Our target is the CTCK domain of Slit homolog 1 protein from Caenorhabditis elegans.

Here is its sequence: CDKQKFRRHHIENECRSVDRIKIAECNGYCGGEQNCCTAVKKKQRKVKMICKNGTTKISTVHIIRQCQCEPTKSV

And here is our starting antibody Fv, with the heavy chain (HC) and light chain (LC) each numbered sequentially: VH: EVQLVQSGAEVKKPGSSVKVSCKASGYIDDRLIIHWVRQAPGQGLEWIGEIFARLDKANYNQKFKDRATLTVDKSTSTAYMELSSLRSEDTAVYYCAREEYEDDLYIGMLIWGQGTLVTVSS VL: DIQMTQSPSSVSASVGDRVTITCKASQGIGDFLAWYQQKPGKSPKLLIYAGGNLVSGVPSRFSDSGSGTDFTLTISSLQPEDFATYFCQQQMIIPLTFGGGTKVEIK

This is the structural model for those sequences.
């Protein structure tokens, strides 16, 4: 169970982030169906967005800080 | 260290134009976004617009759209704000400010120029 | 456009006082609010940015609270260097707009 990092544009409706941002996903085996590799810590980041109509705004993106095997919830 | 140094004070007649420069030391091309903000004497702050150097794209407060022009010369790391058809109410200190980030975290207008006084009088 | 309304327009206070400044947005801006300090003849200085984050080097006596439309800047124990004018500014969407300012003066 590991945090995998990527750089990609955040997409939200008709808008995308001006630059690619660092994001993460949780990946990996947790030893059975009783546990899932899940995000257990996140942080908010404010990112500048540019929209199809040319306007700009700031959006909140939740970035995974830590992944951990947790008891299965609604996986 | 990042600094923004603006051109000197100017006295202009109504109907003329002014072009204020804003030179950045240590410019970084990828994320350079410069804002322009003015402050009339005894008044609050008014956002004029922003320019994305990488995209060569400017966005304007609608109030200034017909009179303001924002440009960037990447070779000299200098942003410019030109305001035309000047009126006495355009008398103000004009600031440039650089948008800053910590990693991908948006901060805002953190680094400011010293301001340029533009006086419009007959 | 989002209008930002600050109150009071001025405050007389002594060193050590707790000072509170309010800022109201004409529509919801989430937590996308910034606060600036400005001294006469100087450029504005960013103190706090969206999410209630202090800029590095800003004293911890500065804090904000609120979300949506109603926001408060607090200086917990006023110092001599804090006599200045303070502005709020919404960071959510262009055109970026500022409050009218609050002058904090010595009593």
């Amino acid at each position: 169970c590991d945090k995998q990092k990527f750089r990609r544009h955040h997409i939200e409706n008709e808008c995308r982030s001006v630059d690619r941002i660092k994001i993460a996903e949780c990946n990996g085996y947790c030893g059975g169906e009783q546990n899932c590799c899940t995000a257990v810590k996140k942080k908010q980041r404010k990112v500048k967005m540019i929209c199809k109509n040319g306007t700009t705004k700031i959006s909140t993106v939740h970035i995974i800080r830590q992944c951990q095997c947790e008891p299965t919830k609604s996986v | 260290e990042v600094q923004l140094v603006q051109s000197g004070a100017e006295v202009k007649k109504p109907g003329s134009s002014v072009k204020v420069s804003c030179k950045a030391s240590g410019y970084i091309d990828d994320r350079l976004i410069i804002h322009w903000v003015r402050q009339a004497p005894g008044q609050g702050l008014e956002w004029i617009g922003e320019i994305f150097a990488r995209l060569d794209k400017a966005n304007y407060n609608q109030k200034f759209k017909d009179r303001a022009t924002l440009t960037v010369d990447k070779s000299t790391s200098t942003a410019y704000m030109e305001l035309s058809s000047l009126r006495s109410e355009d008398t103000a200190v004009y600031y440039c400010a650089r948008e800053e980030y910590e990693d991908d975290l948006y901060i805002g207008m953190l680094i400011w120029g010293q301001g340029t006084l533009v006086t419009v009088s007959s | 456009d989002i209008q930002m309304t600050q109150s009071p327009s001025s405050v007389s206070a002594s060193v050590g006082d707790r000072v509170t400044i309010t800022c109201k947005a004409s529509q919801g801006i989430g937590d996308f609010l910034a606060w600036y300090q400005q001294k006469p003849g100087k450029s504005p200085k960013l103190l706090i940015y969206a999410g209630g984050n202090l800029v590095s080097g800003v004293p911890s006596r500065f804090s904000d609270s609120g979300s949506g439309t109603d926001f408060t800047l607090t200086i917990s124990s006023l110092q001599p260097e804090d006599f200045a004018t303070y502005f709020c500014q919404q960071q959510m969407i262009i055109p970026l707009t500022f409050g009218g300012g609050t002058k904090v003066e010595i009593k």

All the structures and binding outcomes we discuss are computed predictions, not laboratory measurements.

## Mutant 1: HC Glu50Leu

We begin with HC Glu50Leu, which is predicted to weaken binding severely. In the starting design, this CDR-H2 glutamate forms a salt bridge with target Lys48 and a hydrogen bond to target Thr56. Leucine's hydrocarbon side chain can do neither, which may be why the mutant has no reliable predicted placement. The starting design remains the parent, our name for the best design so far.

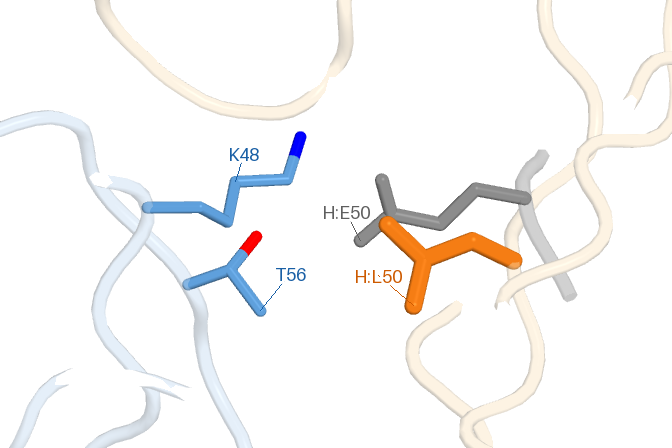
HC Glu50Leu is shown with the old side chain in gray, the new one in orange, and target Lys48 and Thr56 in blue. The close-ups each come from a single predicted structure, whose polar contacts are dashed; the text goes by what most predictions agree on, which may be fewer bonds.

## Mutant 2: HC Asp103His

On this prediction, HC Asp103His would make binding much weaker. The aspartate, in CDR-H3, only grazes target Lys22 and Arg45, yet with histidine the whole complex becomes uncertain. Direct contacts hardly explain that. Perhaps a negative charge near these basic residues helps even at a distance. We keep the aspartate.

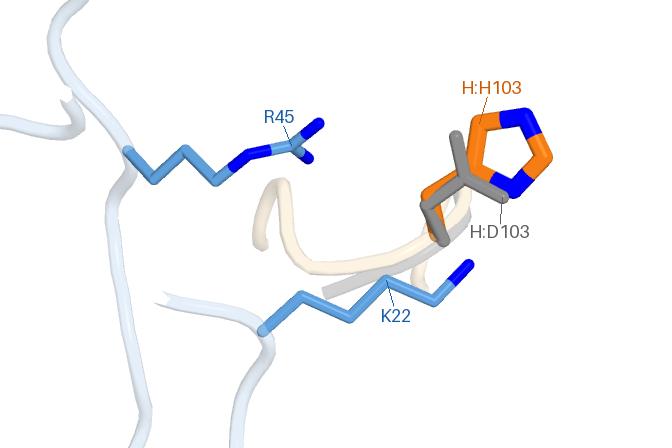
HC Asp103His is laid onto the parent's pose beside target Lys22 and Arg45.

## Mutant 3: HC His35Phe

With HC His35Phe, binding is expected to decrease relative to the parent. This CDR-H1 histidine makes only glancing contact with target Lys48, and the mutant cannot be placed with confidence, so the cause is unclear. Phenylalanine is larger and lacks the polar ring nitrogens, and either difference could matter. The histidine stays.

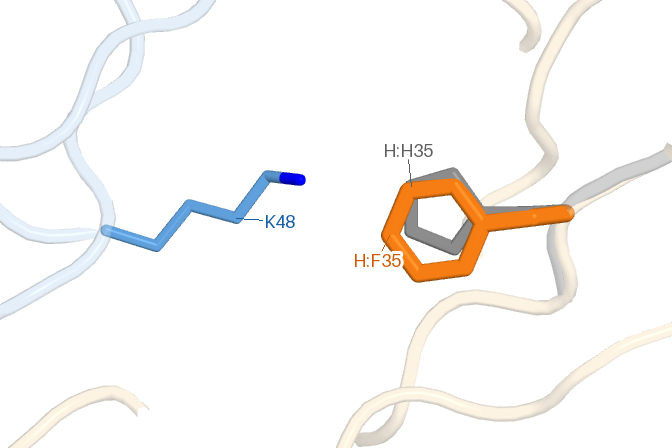
HC His35Phe is overlaid on the parent's pose near target Lys48.

## Mutant 4: LC Asp31Gln

The model says LC Asp31Gln greatly weakens the interface with the target. Here in CDR-L1, the parent's aspartate makes a salt bridge with target Lys46. Glutamine can still form hydrogen bonds, but it is longer and neutral, and no convincing complex emerges. That suggests polarity alone cannot replace the charge, and we retain the parent.

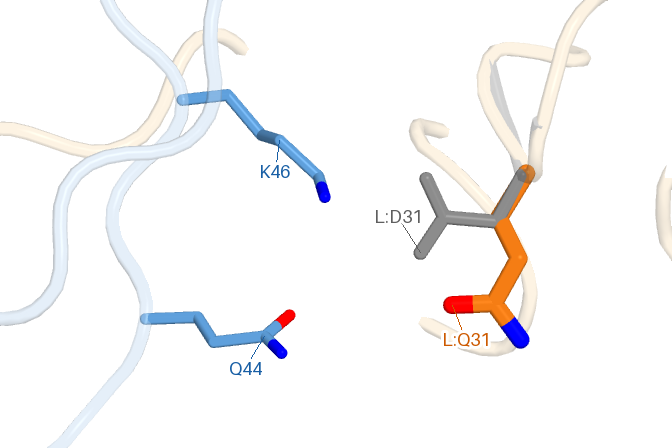
LC Asp31Gln appears on the parent's pose with target Gln44 and Lys46.

## Mutant 5: HC Tyr106Leu

HC Tyr106Leu sharply weakens predicted binding. This CDR-H3 tyrosine lies against target Lys46 and Ile58, while its backbone hydrogen-bonds to the backbone of that same lysine. Leucine could in principle keep a backbone bond, but the mutant's docking is uncertain. Plausibly, the broad ring helps hold the loop against the target strand. We keep the tyrosine.

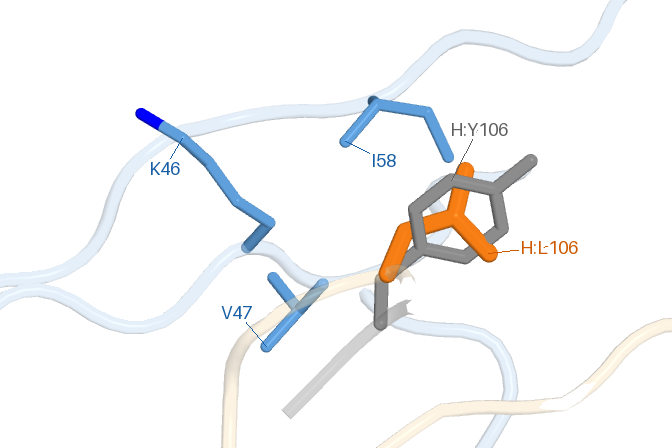
HC Tyr106Leu is set onto the parent's pose alongside target Lys46, Val47 and Ile58.

## Mutant 6: HC Asp104Leu

By this prediction, HC Asp104Leu would leave binding far weaker. The CDR-H3 aspartate rests against target Ile21 and hydrogen-bonds to the backbone of target Lys22. With leucine, we get no trustworthy arrangement of the partners. Its side chain cannot accept a hydrogen bond, so the loop probably loses an anchor. The parent is unchanged.

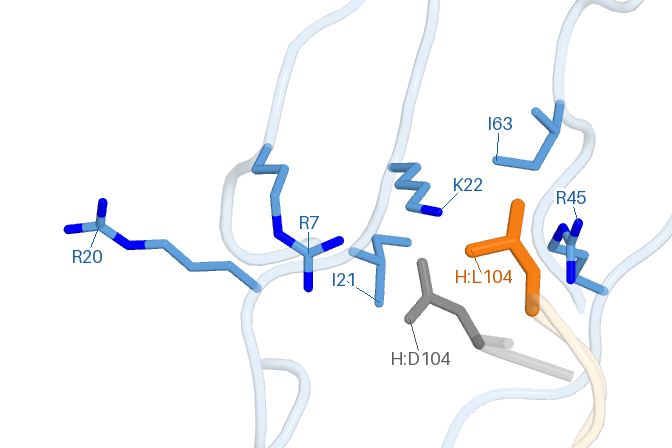
HC Asp104Leu is placed on the parent's pose among target Arg7, Arg20, Ile21, Lys22, Arg45 and Ile63.

## Mutant 7: LC Phe32Thr

With LC Phe32Thr, binding is expected to increase relative to the parent. The CDR-L1 phenylalanine touches target Lys46, Ile58 and Ser59, and threonine keeps all but the serine. Elsewhere, HC Lys57 loses its packing against target Ile50, and HC Leu105 eases off target Lys46. These losses don't explain a gain, though a small polar side chain may fit more comfortably beside the target lysine. This mutant becomes the parent.

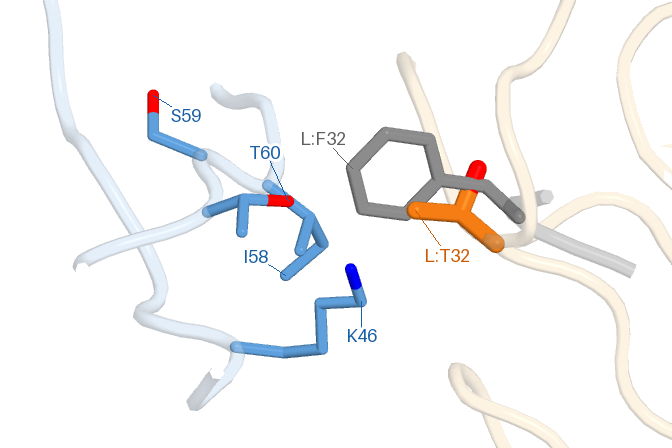
We see LC Phe32Thr with target Lys46, Ile58, Ser59 and Thr60.

## Mutant 8: LC Gly51Lys

According to the model, LC Gly51Lys weakens the interface drastically. The glycine, in CDR-L2, just brushes target Lys46, and the mutant has no well-defined position on the target. Putting a long, positive side chain near another lysine could cause repulsion or crowding, and the loop may also need glycine's flexibility. We stay with glycine.

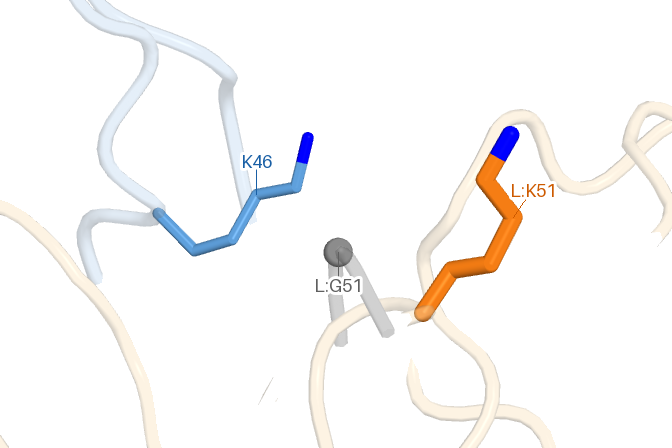
LC Gly51Lys is superimposed on the parent's pose near target Lys46.

## Mutant 9: HC Glu50His

HC Glu50His is predicted to weaken binding greatly. We are again replacing the CDR-H2 glutamate that engages target Lys48 and Thr56, and again the resulting complex is unreliable. Unlike leucine, histidine can form hydrogen bonds, but it is mostly neutral. The likely common cause is the missing negative charge. The glutamate remains.

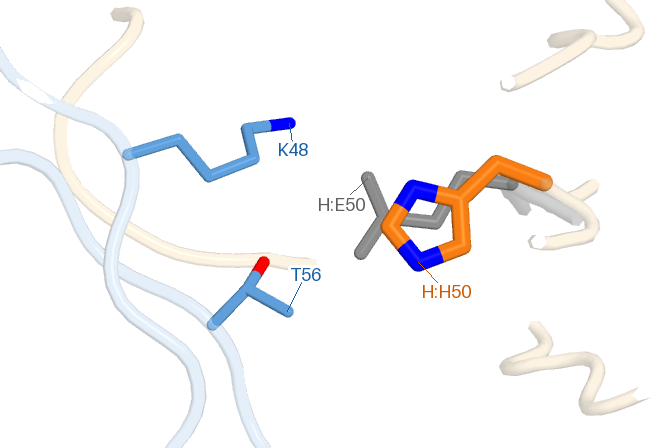
HC Glu50His is drawn with target Lys48 and Thr56.

## Mutant 10: HC Glu99Asp

On this prediction, HC Glu99Asp would make little difference to binding. The CDR-H3 glutamate both lies along target Lys48 and forms a salt bridge with it. The shorter aspartate keeps only the bridge, and HC Phe52 and HC Tyr101 also lose their packing against that lysine. Preserving the charge pair seems to be enough here, but with no clear gain, the edit is not carried forward.

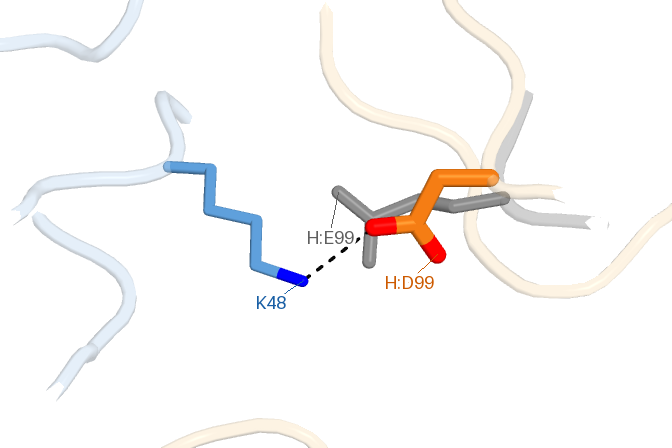
HC Glu99Asp appears beside target Lys48.

## Mutant 11: LC Met92Tyr

Once we make LC Met92Tyr, binding is expected to rise above the parent's. At this CDR-L3 position, methionine and tyrosine make the same backbone-to-backbone hydrogen bond with target Ile58, so the contacts leave the gain unexplained. One possibility is that the stiffer aromatic side chain steadies the loop along the target strand. The new parent carries LC Phe32Thr + LC Met92Tyr.

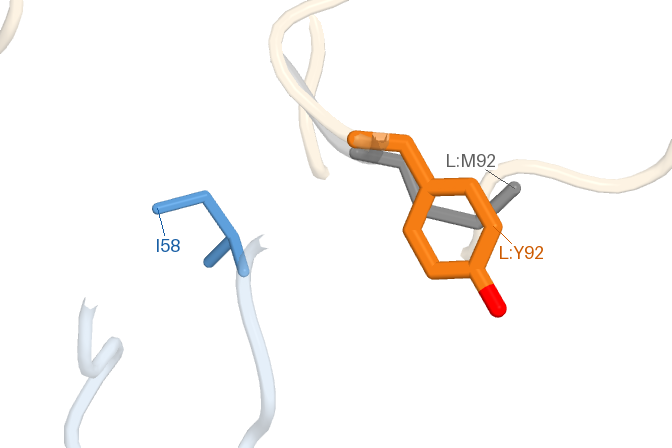
LC Met92Tyr is shown next to target Ile58.

## Mutant 12: HC Glu50Arg

The model says HC Glu50Arg severely weakens the interface. Where the CDR-H2 glutamate pairs with target Lys48 and bonds to target Thr56, arginine brings extra length and a charge that should repel the lysine. No dependable binding mode appears. Since leucine and histidine also fare badly, losing the acid may be reason enough. We keep the parent.

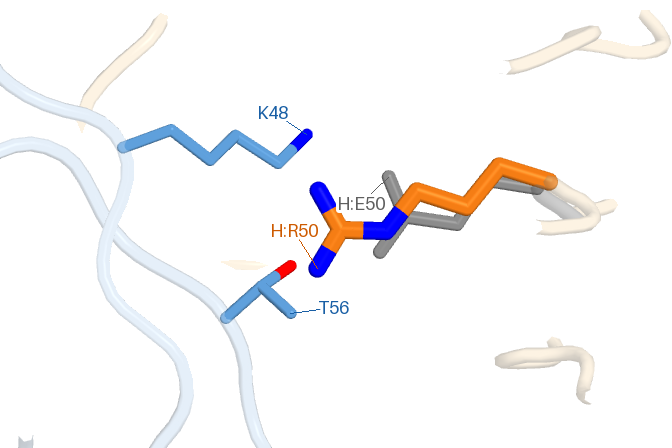
HC Glu50Arg is laid onto the parent's pose with target Lys48 and Thr56.

## Mutant 13: HC Asn59His

HC Asn59His has essentially no effect on predicted binding. The CDR-H2 asparagine hydrogen-bonds to the backbone of target Gly54, whereas histidine leans on target Thr56. Meanwhile, HC Lys57 loses its hydrogen bond and packing with target Gly54, and HC Tyr101 comes away from target Lys48. The new contact may offset these losses, or they may simply cost little. The asparagine stays.

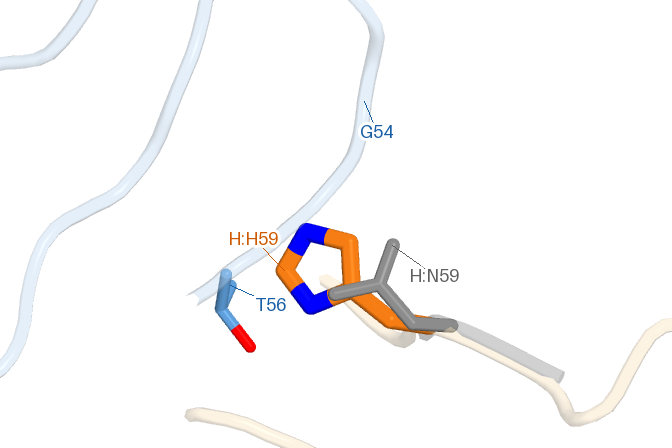
We see HC Asn59His with target Gly54 and Thr56.

## Mutant 14: LC Ile93Asp

As computed, LC Ile93Asp would make binding much weaker. The parent's CDR-L3 isoleucine nestles against target Thr55 and Lys57. An acid near a lysine sounds attractive, yet the mutant cannot be docked with any certainty. Threonine's methyl group and lysine's long stem offer nonpolar surface, which probably suits isoleucine better than a short, charged side chain. We retain the isoleucine.

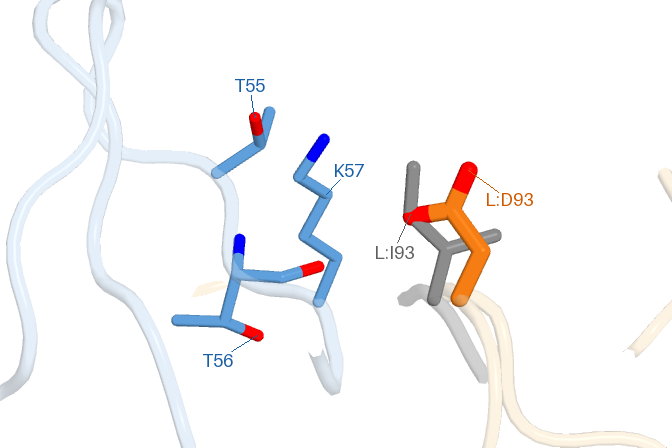
LC Ile93Asp is drawn beside target Thr55, Thr56 and Lys57.

## Mutant 15: HC Arg31His

With HC Arg31His, binding is expected to stay about level with the parent. In the current parent, this CDR-H1 arginine rests against Asp19, in a target loop. Histidine keeps that contact and adds a hydrogen bond to the same aspartate. The bond may earn little because it replaces bonds to water. We go on with arginine.

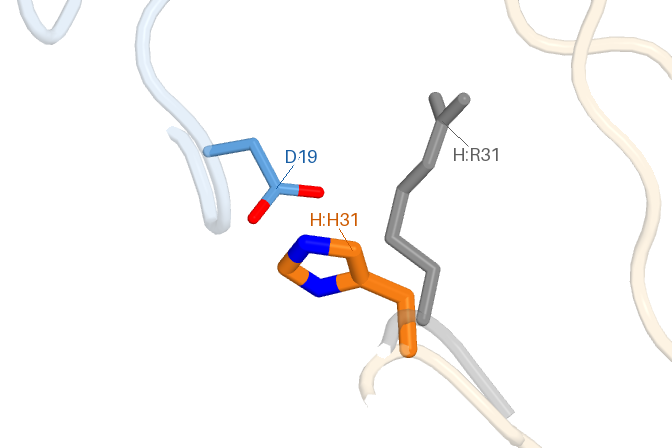
HC Arg31His appears with target Asp19.

## Mutant 16: HC Leu105Phe

The model says HC Leu105Phe strengthens the interface with the target. The parent's CDR-H3 leucine only skims target Lys46, while phenylalanine settles against target Arg45, Val47 and Ile63. The larger ring probably covers a hydrophobic patch that leucine leaves unused, outweighing the loss of packing between HC Arg31 and target Asp19. This edit joins both LC edits in the parent.

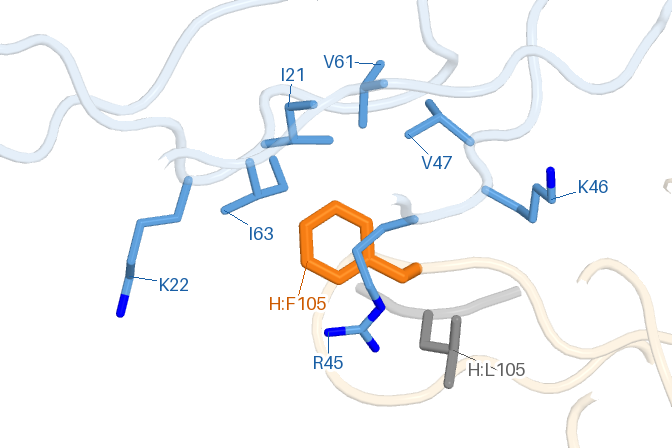
HC Leu105Phe is shown among target Ile21, Lys22, Arg45, Lys46, Val47, Val61 and Ile63.

## Mutant 17: HC Tyr101Trp

HC Tyr101Trp weakens predicted binding. The CDR-H3 tyrosine lies against target Lys48, but tryptophan finds no consistent contact with the target. HC Arg31 regains its contact with target Asp19, apparently without making up the difference. The double ring may be too bulky for this spot, and we keep the tyrosine.

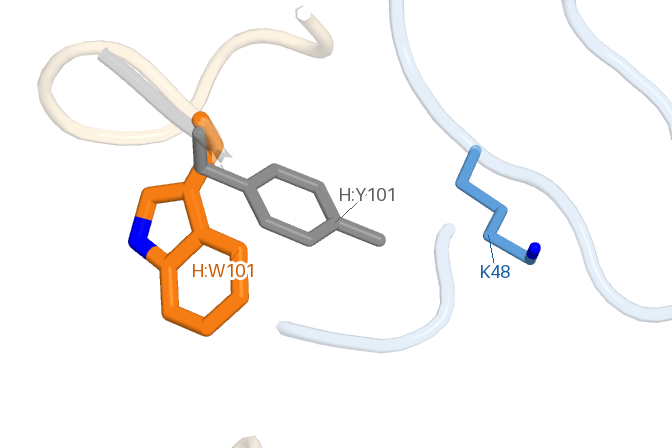
HC Tyr101Trp is drawn near target Lys48.

## What the predictions favor

Our best design overall is LC Phe32Thr + LC Met92Tyr + HC Leu105Phe. It is predicted to bind far better than the start, with a confidently modelled interface.

Here is its sequence: VH: EVQLVQSGAEVKKPGSSVKVSCKASGYIDDRLIIHWVRQAPGQGLEWIGEIFARLDKANYNQKFKDRATLTVDKSTSTAYMELSSLRSEDTAVYYCAREEYEDDFYIGMLIWGQGTLVTVSS VL: DIQMTQSPSSVSASVGDRVTITCKASQGIGDTLAWYQQKPGKSPKLLIYAGGNLVSGVPSRFSDSGSGTDFTLTISSLQPEDFATYFCQQQYIIPLTFGGGTKVEIK

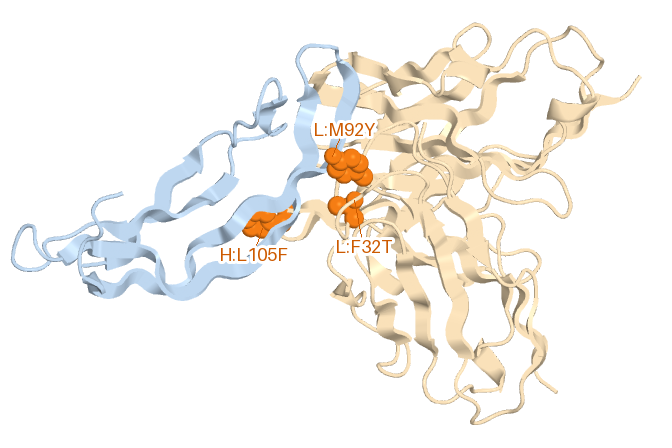
The whole final complex is shown with the target in pale blue, the binder in pale orange, and the side chains that differ from the start as orange spheres.

So what does this target want from a binder? First, the predictions favor acids facing its basic residues. In the final design, HC Glu50 and HC Glu99 pair with target Lys48, LC Asp31 with target Lys46, HC Glu102 with target Arg45, and HC Asp104 with target Arg7. Either acid serves at HC position 99, and HC Asp103 is worth keeping despite its light contact.

Second, they favor well-fitted packing along the target's strands. That means phenylalanine at HC position 105 for target Val47 and Ile63, tyrosines at HC positions 101 and 106 against the target's lysines, and isoleucine at LC position 93. HC Phe52 also lies against these strands, though no mutant tests it. HC Tyr106 and LC Tyr92 add backbone hydrogen bonds to target Lys46 and Ile58, respectively. Size has to suit the site: tyrosine is preferred to methionine at LC position 92, but the small threonine to phenylalanine at LC position 32.

Finally, the predictions argue against removing the interface acids, putting lysine at LC position 51 or aspartate at LC position 93, and using bulkier rings at HC positions 35 and 101. They favor keeping the charge pairs intact and adjusting the fit around them.